# Designing an antibody Fv against a Sphingomonas acyl carrier protein

The target, an acyl carrier protein from Sphingomonas: MDIASRVRIIASREFSRHIDDVQPETKLVTFGIDYIDIACLAIELQDRLGIELSHAELERLEKPTATVADLIGMVERAKVMA

The starting Fv: VH: QVQLVQSGAEVKKPGSSVKVSCKASGGTLSNVAISWVRQAPGQGLEWMGWISTDSGDTNYAQKFQGRVIITADESSNTAYMELNSLKSEDTAVYYCAKSGYPFRREGGYEYALLLFIWGQGTMVTVSS VL: DIVLTQTPLSLPVSLGDQASISCRSSQSVVHSNGNNYLHWYLQKPGQSPKLLIYKASKRASGVPDRFSGSGSGTDFTLKISRVEAEDLGVYFCSQHVNPPSVTFGAGTKLELK

A model of the two together, with the target as the first chain:
């Protein structure tokens, strides 16, 4: 299973959304989440994928324009550096 | 699955100290907040304090200020809670709990203190 | 410090009943982002607490839809539409809107009549 699919599955569980609603183009704000949801998702990603995420990357996800694709890209960058 | 595995039950005498460990298994303690919560027999939950593994900052409930020391060792993926000057009323189950990634803000950190992963608990009995 | 007052402290029910548990805070639990940072935990007999509801109304992963949370500001309610045996235990509300502290309510024991 590729990284994008794994990230979408983890996010669908953490945000309590059906996987079909967690598409790369979907803006994170549409899930009605705030920083506490992102903070918890970050820990799940680190734990399940064995990566270390940066504060700067996670802060970008708070922007109203941030999408699931941005989340996937963050994880992909973290995997390359691992 | 991610688990927090705590050290085993302890029996202590009044005036002594206890140090409970909390090891992350299948996950990490990097860049998280770890809280410690206790529950006396038949009683409710009482928050003791937390540590940020990113900043090293600690915060203790006023009731425990001066008696509790919370630490973390990222190299062993383990957090610790030490409670000193034990009394019989400190008899309780002690839980560790993992919170979300701390966010850096202009005036310091903002902590997501939602306790979404809990350890199994450690019974500490204080008796003569 | 924010005090959370739960009522009732004991709630005897029959299976299939609707149950309602109240949590009142001494101060607003609304974060500067407008969200209510009031959470609910369930502790089943012999187990660690588990997150049930967060931010007043959001169900944690795997929590059945018979659980619902509502309220804002200082007054919050947890409802169970049809109590099942696995729902028995102690329910705690919690808040963390004013770091650096976390506080809990005293708990509500949901038990069979």
């Amino acid at each position: 299973m590729d990284i994008a699919s794994r990230v979408r599955i983890i996010a669908s569980r953490e945000f309590s959304r059906h996987i079909d609603d967690v598409q790369p183009e979907t803006k994170l704000v549409t899930f009605g989440i705030d920083y506490i949801d992102i903070a918890c998702l970050a820990i799940e990603l680190q734990d399940r994928l064995g990566i270390e995420l940066s504060h700067a990357e996670l802060e970008r996800l708070e922007k109203p324009t941030a999408t699931v694709a941005d989340l996937i890209g963050m994880v992909e960058r973290a995997k390359v550096m691992a | 699955q991610v688990q927090l595995v705590q050290s085993g039950a302890e029996v202590k005498k009044p005036g002594s100290s206890v140090k409970v460990s909390c090891k992350a298994s299948g996950g990490t303690l990097s860049n998280v907040a770890i809280s410690w919560v206790r529950q006396a027999p038949g009683q409710g939950l009482e928050w003791m304090g937390w540590i940020s593994t990113d900043s090293g900052d600690t915060n203790y409930a006023q009731k425990f200020q001066g008696r509790v020391i919370i630490t973390a060792d990222e190299s062993s993926n383990t957090a610790y809670m030490e409670l000193n000057s034990l009394k019989s009323e400190d008899t309780a189950v002690y839980y560790c709990a993992k919170s979300g990634y701390p966010f850096r803000r202009e005036g310091g950190y903002e902590y997501a203190l939602l306790l979404f992963i809990w350890g199994q608990g450690t019974m500490v009995t204080v008796s003569s | 410090d924010i005090v959370l007052t739960q009522t009732p402290l004991s709630l005897p029910v029959s299976l299939g009943d609707q149950a309602s548990i109240s949590c009142r805070s001494s101060q607003s639990v609304v974060h500067s982002n407008g969200n209510n940072y009031l959470h609910w935990y369930l502790q089943k007999p012999g187990q660690s607490p588990k997150l049930l509801i967060y931010k007043a109304s959001k169900r944690a992963s795997g929590v059945p839809d018979r659980f619902s949370g509502s309220g804002s500001g200082t007054d919050f309610t947890l409802k169970i539409s049809r109590v099942e045996a696995e729902d028995l235990g102690v329910y705690f509300c919690s808040q963390h809107v004013n770091p650096p502290s976390v506080t809990f309510g005293a708990g509500t024991k949901l038990e069979l009549k």

The site is mostly helical. On the target, I36, A39, I43 and L58 offer nonpolar surface beside Y35 and H55, flanked by acidic D34, D37, D47 and E62. CDR-H3 covers much of it, while VL meets the stretch from D34 to D37. Numbering is sequential along each chain, and residues without a VH or VL label in a contact belong to the target.

All structures and binding outcomes here are computed, and none has been checked by experiment. Each variant is compared with the working design, initially the starting Fv, which changes only when a variant improves on it.

1. VH F103, in CDR-H3, nestles among target Y35, I38, A39, L58, E59 and E62. Should VH F103Y be a priority to make? No, predicted binding falls. The tyrosine keeps only Y35 and E62, suggesting that its added hydroxyl fits poorly in the partly nonpolar recess the phenylalanine fills.

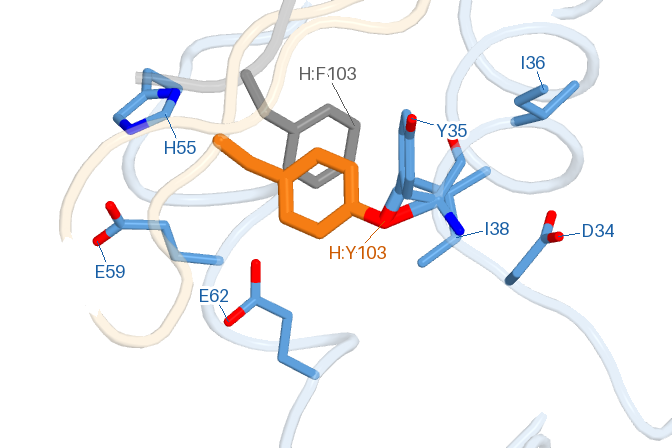
VH F103Y near target Y35, I38, E59 and E62, with the old side chain gray, the new one orange and target residues blue. The close-ups each come from a single predicted structure, whose polar contacts are dashed; a bond that most other predictions lack is treated as absent in the text.

2. VH G26 in CDR-H1 grazes target D47, while in CDR-H3, VH S99 grazes I43 and VH R105 forms a salt bridge with E62. What consequence do VH G26A, S99D and R105L have together? Modelled binding becomes weaker. The leucine rests on Y35, but the alanine and aspartate find no lasting partner. Trading a positive charge for a negative one may suit this acidic surface poorly, though no substitution is isolated.

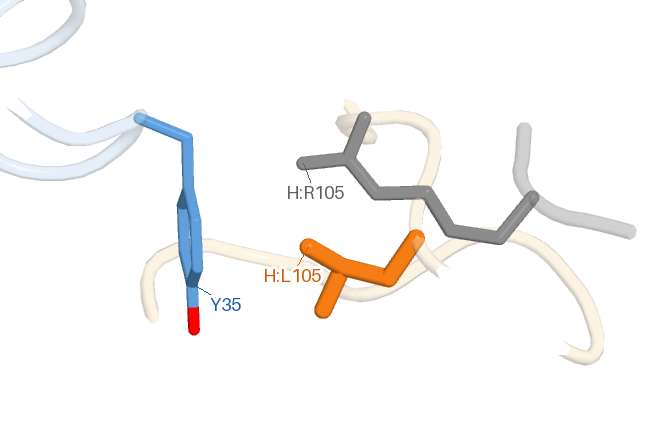
VH R105L beside target Y35, with the old binder overlaid on the new pose.

3. VH S30, in CDR-H1, only brushes target Q46. Would VH S30A disrupt binding? No, predicted binding looks undisturbed, and the working design stays. The alanine lies against E52, and the serine hydroxyl appears dispensable here.

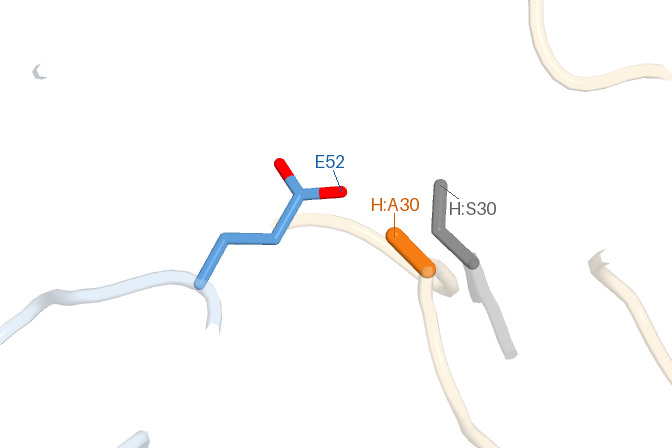
VH S30A beside target E52, with the old binder overlaid on the new pose.

4. VH A112, in CDR-H3, rests against target I36. True or false: with VH A112P, the Fv binds less well. False; it is predicted to bind about as well. Proline reaches Y35 and A39 as well as I36. The loop seems to accept the rigid ring, but the wider contact brings no clear benefit and is not kept.

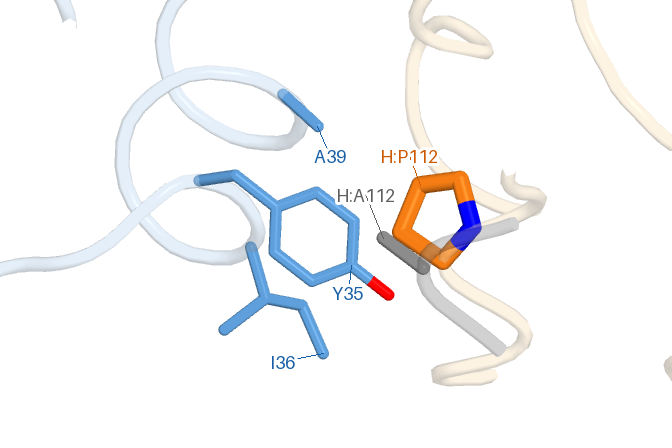
VH A112P with target Y35, I36 and A39.

5. In CDR-H3, VH Y101 touches target A39, A42, Q46, H55 and L58 and hydrogen-bonds to the L53 backbone. VH F103 fills its recess, and VH F116 covers C40 and I43. Do VH Y101Q, F103R and F116Y together improve or spoil binding? They greatly improve it in the prediction, and this becomes the working design. The glutamine's backbone hydrogen-bonds to Y35, while the arginine lies along Y35 and H55 and pairs with E62. The tyrosine preserves the ring contacts and adds hydrogen bonds to E14 and E44. CDR-H1 also engages Q46. Better pairing with the target's acids is a plausible cause, but the credit belongs to the set.

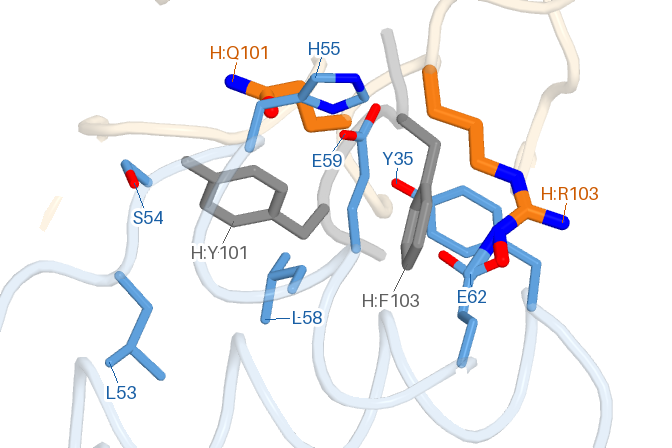
VH Y101Q and F103R near target Y35, L53, H55, L58 and E62.

6. VL Y54, a framework residue next to CDR-L2, touches target I36 and hydrogen-bonds to D37. What is the net effect of VL Y54R? A gain in predicted binding, so the arginine joins the working design. It forms salt bridges with E14 and D37, bonds to the E14 backbone and leans on C40. Nearby, VL K58 reaches E14 and F15, and VL S61 reaches R13. A long, positive side chain probably suits the space between these acids better than a neutral ring.

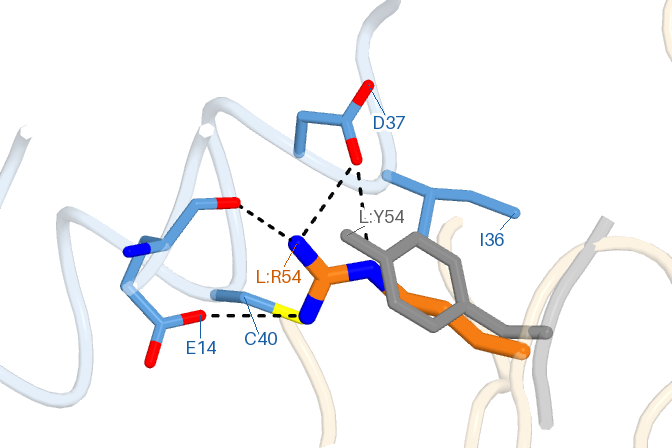
VL Y54R with target E14, I36, D37 and C40.

7. VH R103 pairs with target E62 and touches Y35 and H55, while VH Y111 skims Y35. VL Y37, in CDR-L1, bonds to D34 and touches I36. Is a variant with VH R103S, VH Y111F and VL Y37N worth prioritizing? No, predicted binding falls sharply, and no reliable bound arrangement emerges. Shortening side chains at both ends of the site may remove too much support, but their shares cannot be separated.

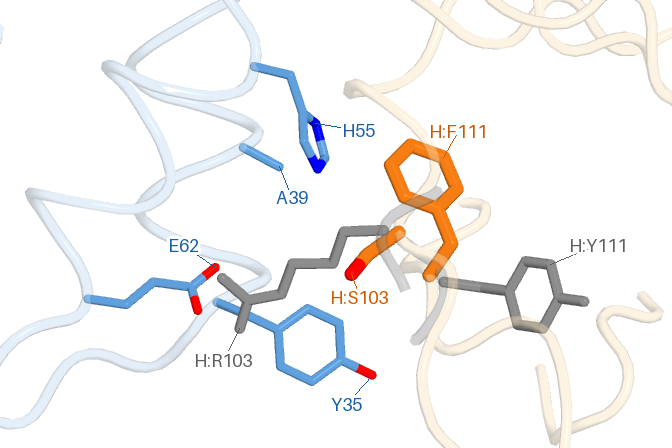
VH R103S and Y111F near target Y35, A39, H55 and E62.

8. VH E110, in CDR-H3, lies against target Y35. What does VH E110D do to binding? Essentially nothing in the model, so the glutamate stays. The shorter aspartate no longer holds on to Y35, which suggests that this contact contributes little.

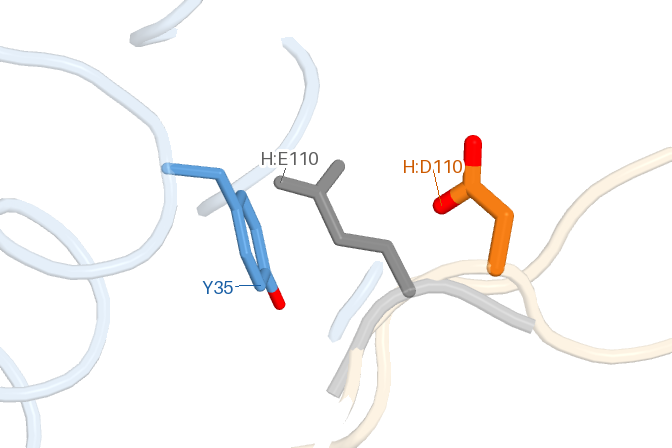
VH E110D near target Y35.

9. VL K55, in CDR-L2, forms salt bridges with target D34 and D37 and lies against I36. Would VL K55Y disrupt binding? Yes, severely by prediction, leaving no trustworthy model of the complex. A bulky, neutral tyrosine cannot balance the paired aspartates, so the lysine is probably an anchor.

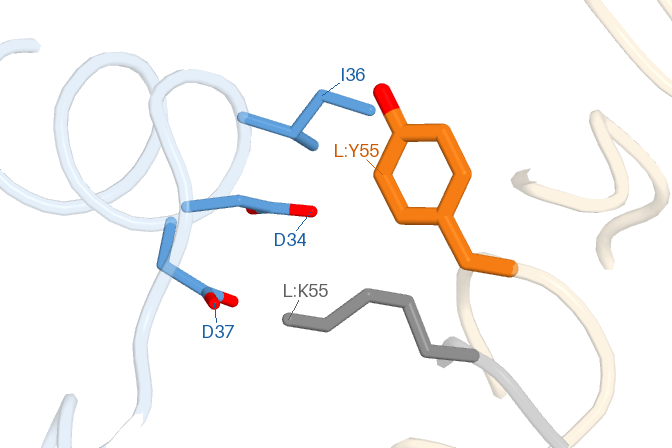
VL K55Y with target D34, I36 and D37.

10. VH V32, in CDR-H1, lightly contacts target I43 and Q46, VH S99 grazes I43, and VH R103 pairs with E62. True or false: VH V32P, S99I and R103N together weaken binding. True, predicted binding is much weaker. The Fv shifts on the target. The isoleucine meets A39, but the proline and asparagine have no stable partners, and CDR-H1 loses backbone bonds to Q46 and D47. Losing the arginine, as in variant 7, may matter, though loop distortion could contribute too.

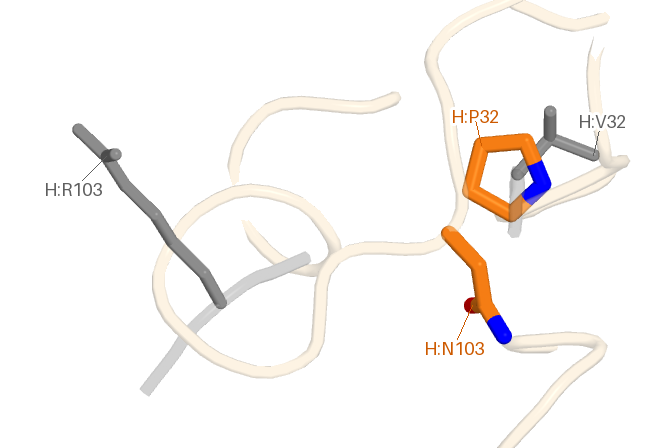
VH R103N and V32P, with the old binder overlaid on the new pose and no target residue near enough to show.

11. VH R105 also forms a salt bridge with target E62. Does VH R105G help or harm binding? It seems to do neither in the prediction, and the arginine stays. Glycine gives up the bridge, perhaps cheaply because VH R103 already serves E62.

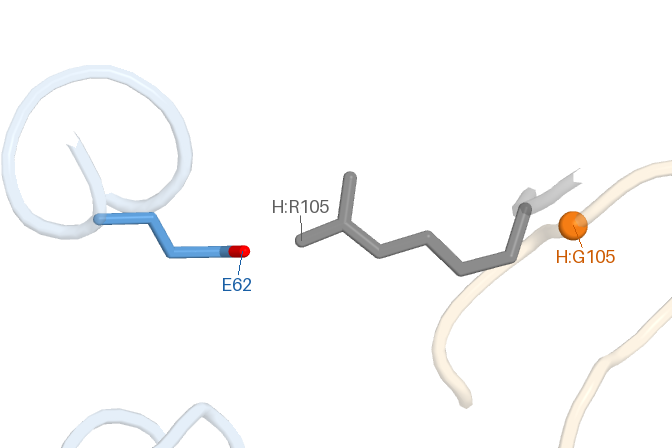
VH R105G near target E62.

12. VH E110 touches target Y35, VL N35 in CDR-L1 bonds to D34, and VL S61 in CDR-L2 bonds to R13. What is the net effect of VH E110D, VL N35K and VL S61N? No appreciable change is predicted, so none is kept. The aspartate lets go of Y35, and the asparagine only grazes R13. The lysine touches D34 and bonds to the G32 backbone without forming a salt bridge, so positive charge near an acid is apparently not enough in itself.

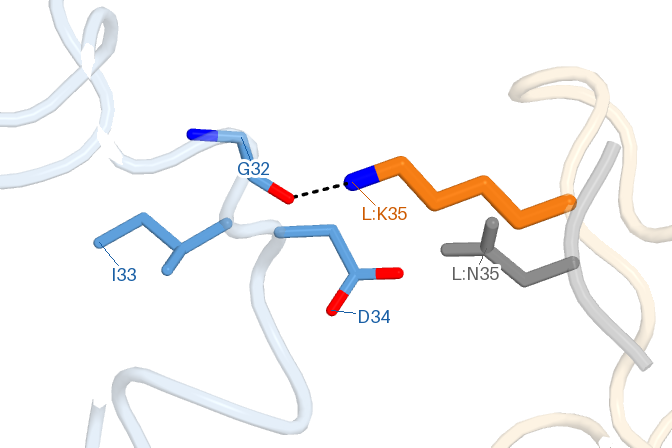
VL N35K with target G32, I33 and D34.

13. VH S99 makes only glancing contact with target I43. Should VH S99A be prioritized? There is no particular reason to, as computed binding is about unchanged. Alanine grazes I43 in the same way, suggesting that either small side chain will do.

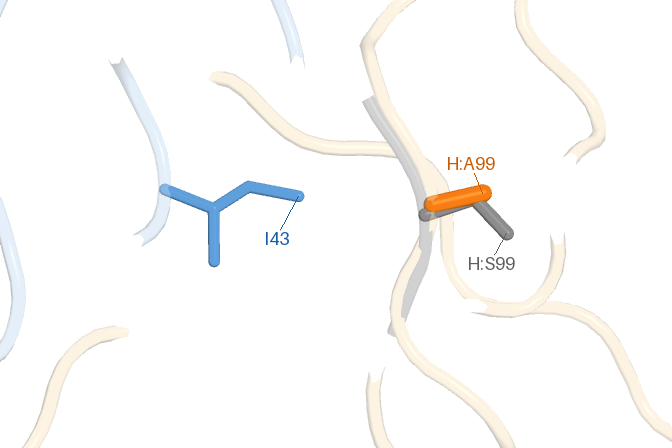
VH S99A near target I43.

14. VH D54, in CDR-H2, brushes target H55, VH R105 pairs with E62, and VH Y111 skims Y35. What follows from VH D54N, R105Y and Y111I together? Predicted binding becomes weaker. None of the new residues holds a lasting contact. The lost contacts explain this poorly, since the salt bridge is dispensable in variant 11 and the others are faint.

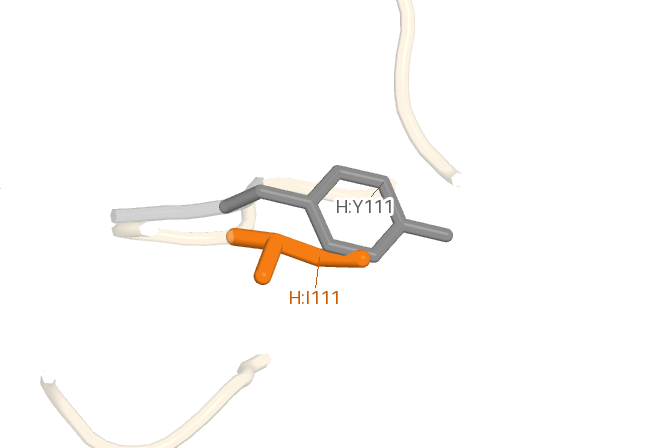
VH Y111I, with no target residue near enough to show.

15. VH G100, in CDR-H3, just touches target A39 and I43. Would VH G100L disrupt binding? Yes, the predicted loss is large. Leucine contacts I36, A39, C40 and I43, but CDR-H1 loses bonds to Q46 and D47. The added bulk probably wedges the partners apart, or the loop needs glycine's flexibility.

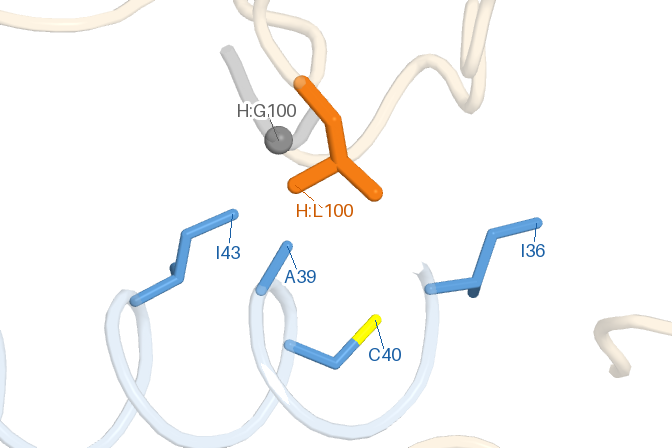
VH G100L with target I36, A39, C40 and I43.

16. VH S30 now bonds to target E52 and, through its backbone, to Q46. Its CDR-H1 neighbors VH A33 and I34 have no regular target contact. True or false: VH S30Y, A33I and I34V together weaken binding. False; predicted binding improves, and all three enter the working design. The tyrosine keeps the backbone bond and rests on E52, while the other two remain off the target. VH N31 and D54 gain bonds to H55, and VH Q101 to the L53 backbone. The set may reseat the loops favorably, though no member is tested alone.

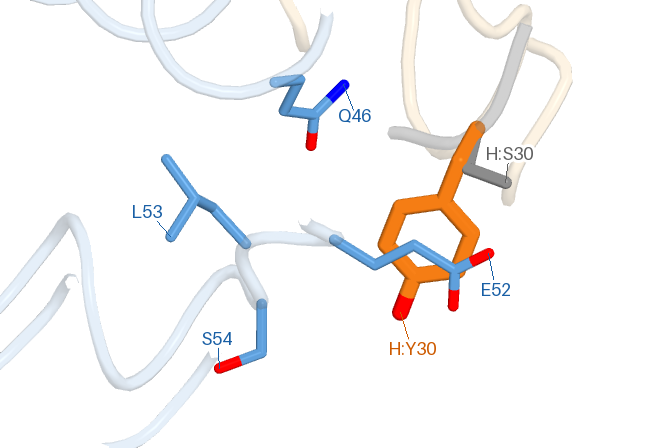
VH S30Y with target Q46, E52, L53 and S54.

17. VH N31 in CDR-H1 and VH Q101 both bond to target H55 and the L53 backbone. VH K98, at the base of CDR-H3, pairs with D47. Do VH N31I, K98G and Q101N improve or spoil binding? They spoil it badly in the model. The Fv shifts, the isoleucine and glycine lose hold of the target, and the asparagine merely touches H55. Removing the hydrogen-bond network and salt bridge together likely unmoors this side of the interface.

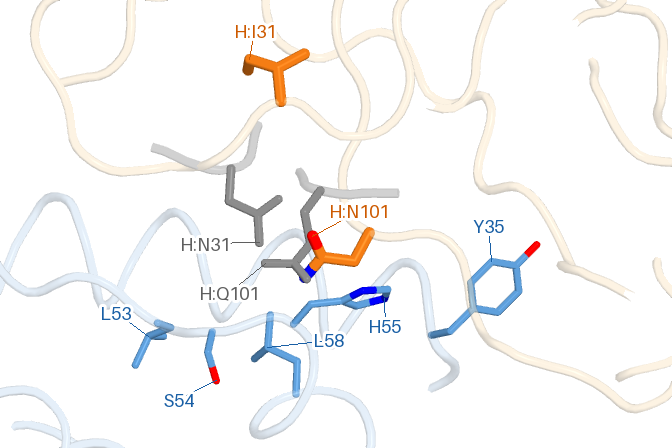
VH Q101N and N31I near target Y35, L53, H55 and L58.

18. VL Y37 rests against target I36. What is the net effect of VL Y37W? Little or none is predicted, and the tyrosine stays. Tryptophan keeps I36 and bonds to D34, as tyrosine does in earlier models, so either ring seems adequate.

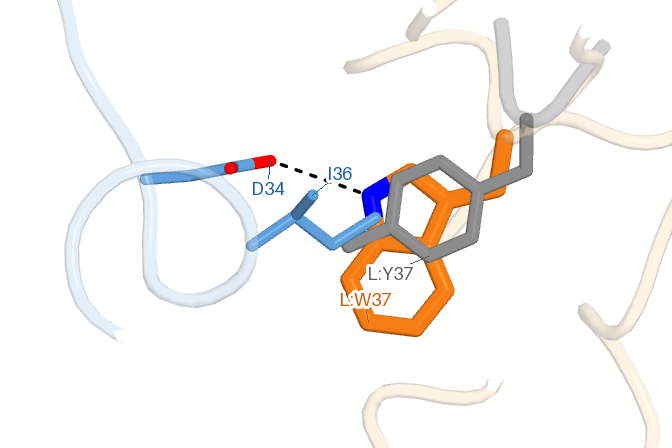
VL Y37W with target D34 and I36.

The best design overall is variant 16, predicted to bind far better than the start, with a confidently modelled interface. It carries VH S30Y, A33I, I34V, Y101Q, F103R and F116Y, plus VL Y54R.

Its sequence: VH: QVQLVQSGAEVKKPGSSVKVSCKASGGTLYNVIVSWVRQAPGQGLEWMGWISTDSGDTNYAQKFQGRVIITADESSNTAYMELNSLKSEDTAVYYCAKSGQPRRREGGYEYALLLYIWGQGTMVTVSS VL: DIVLTQTPLSLPVSLGDQASISCRSSQSVVHSNGNNYLHWYLQKPGQSPKLLIRKASKRASGVPDRFSGSGSGTDFTLKISRVEAEDLGVYFCSQHVNPPSVTFGAGTKLELK

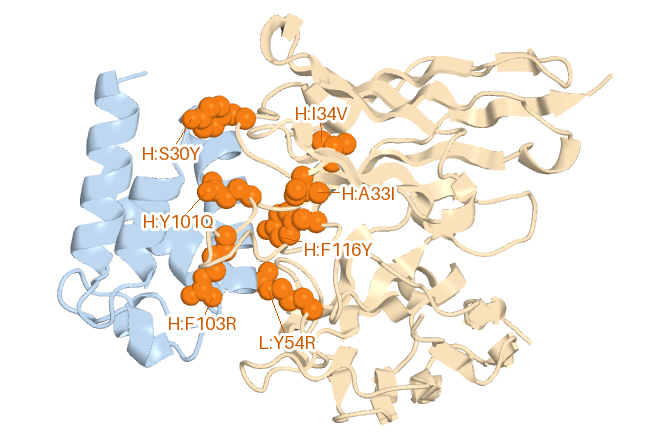
The final complex, with the target pale blue, the binder pale orange and side chains that differ from the start as orange spheres.

Against this target, the predictions favor well-placed positive charges around a close-fitting center. The clearest single-substitution evidence supports lysine at VL 55, between target D34 and D37, and arginine at VL 54, between E14 and D37. Evidence from combined substitutions supports arginine at VH 103 for E62, lysine at VH 98 for D47, and tyrosine at VH 116, covering C40 and I43 while bonding to E14 and E44. It also supports asparagine at VH 31 and glutamine at VH 101, which bond to H55 and the L53 backbone, and the CDR-H1 combination of VH Y30, I33 and V34.

The models accept either tyrosine or tryptophan at VL 37 over target I36, and the tested single substitutions at VH 105, 110 and 112 make little difference. They disfavor tyrosine in place of VL K55, bulk in place of VH G100, and combinations that shorten VH R103 or strip the polar contacts from target D47 and H55. VH 99 is safest kept small, since extra contact brings no predicted benefit when the surrounding loops lose their hold.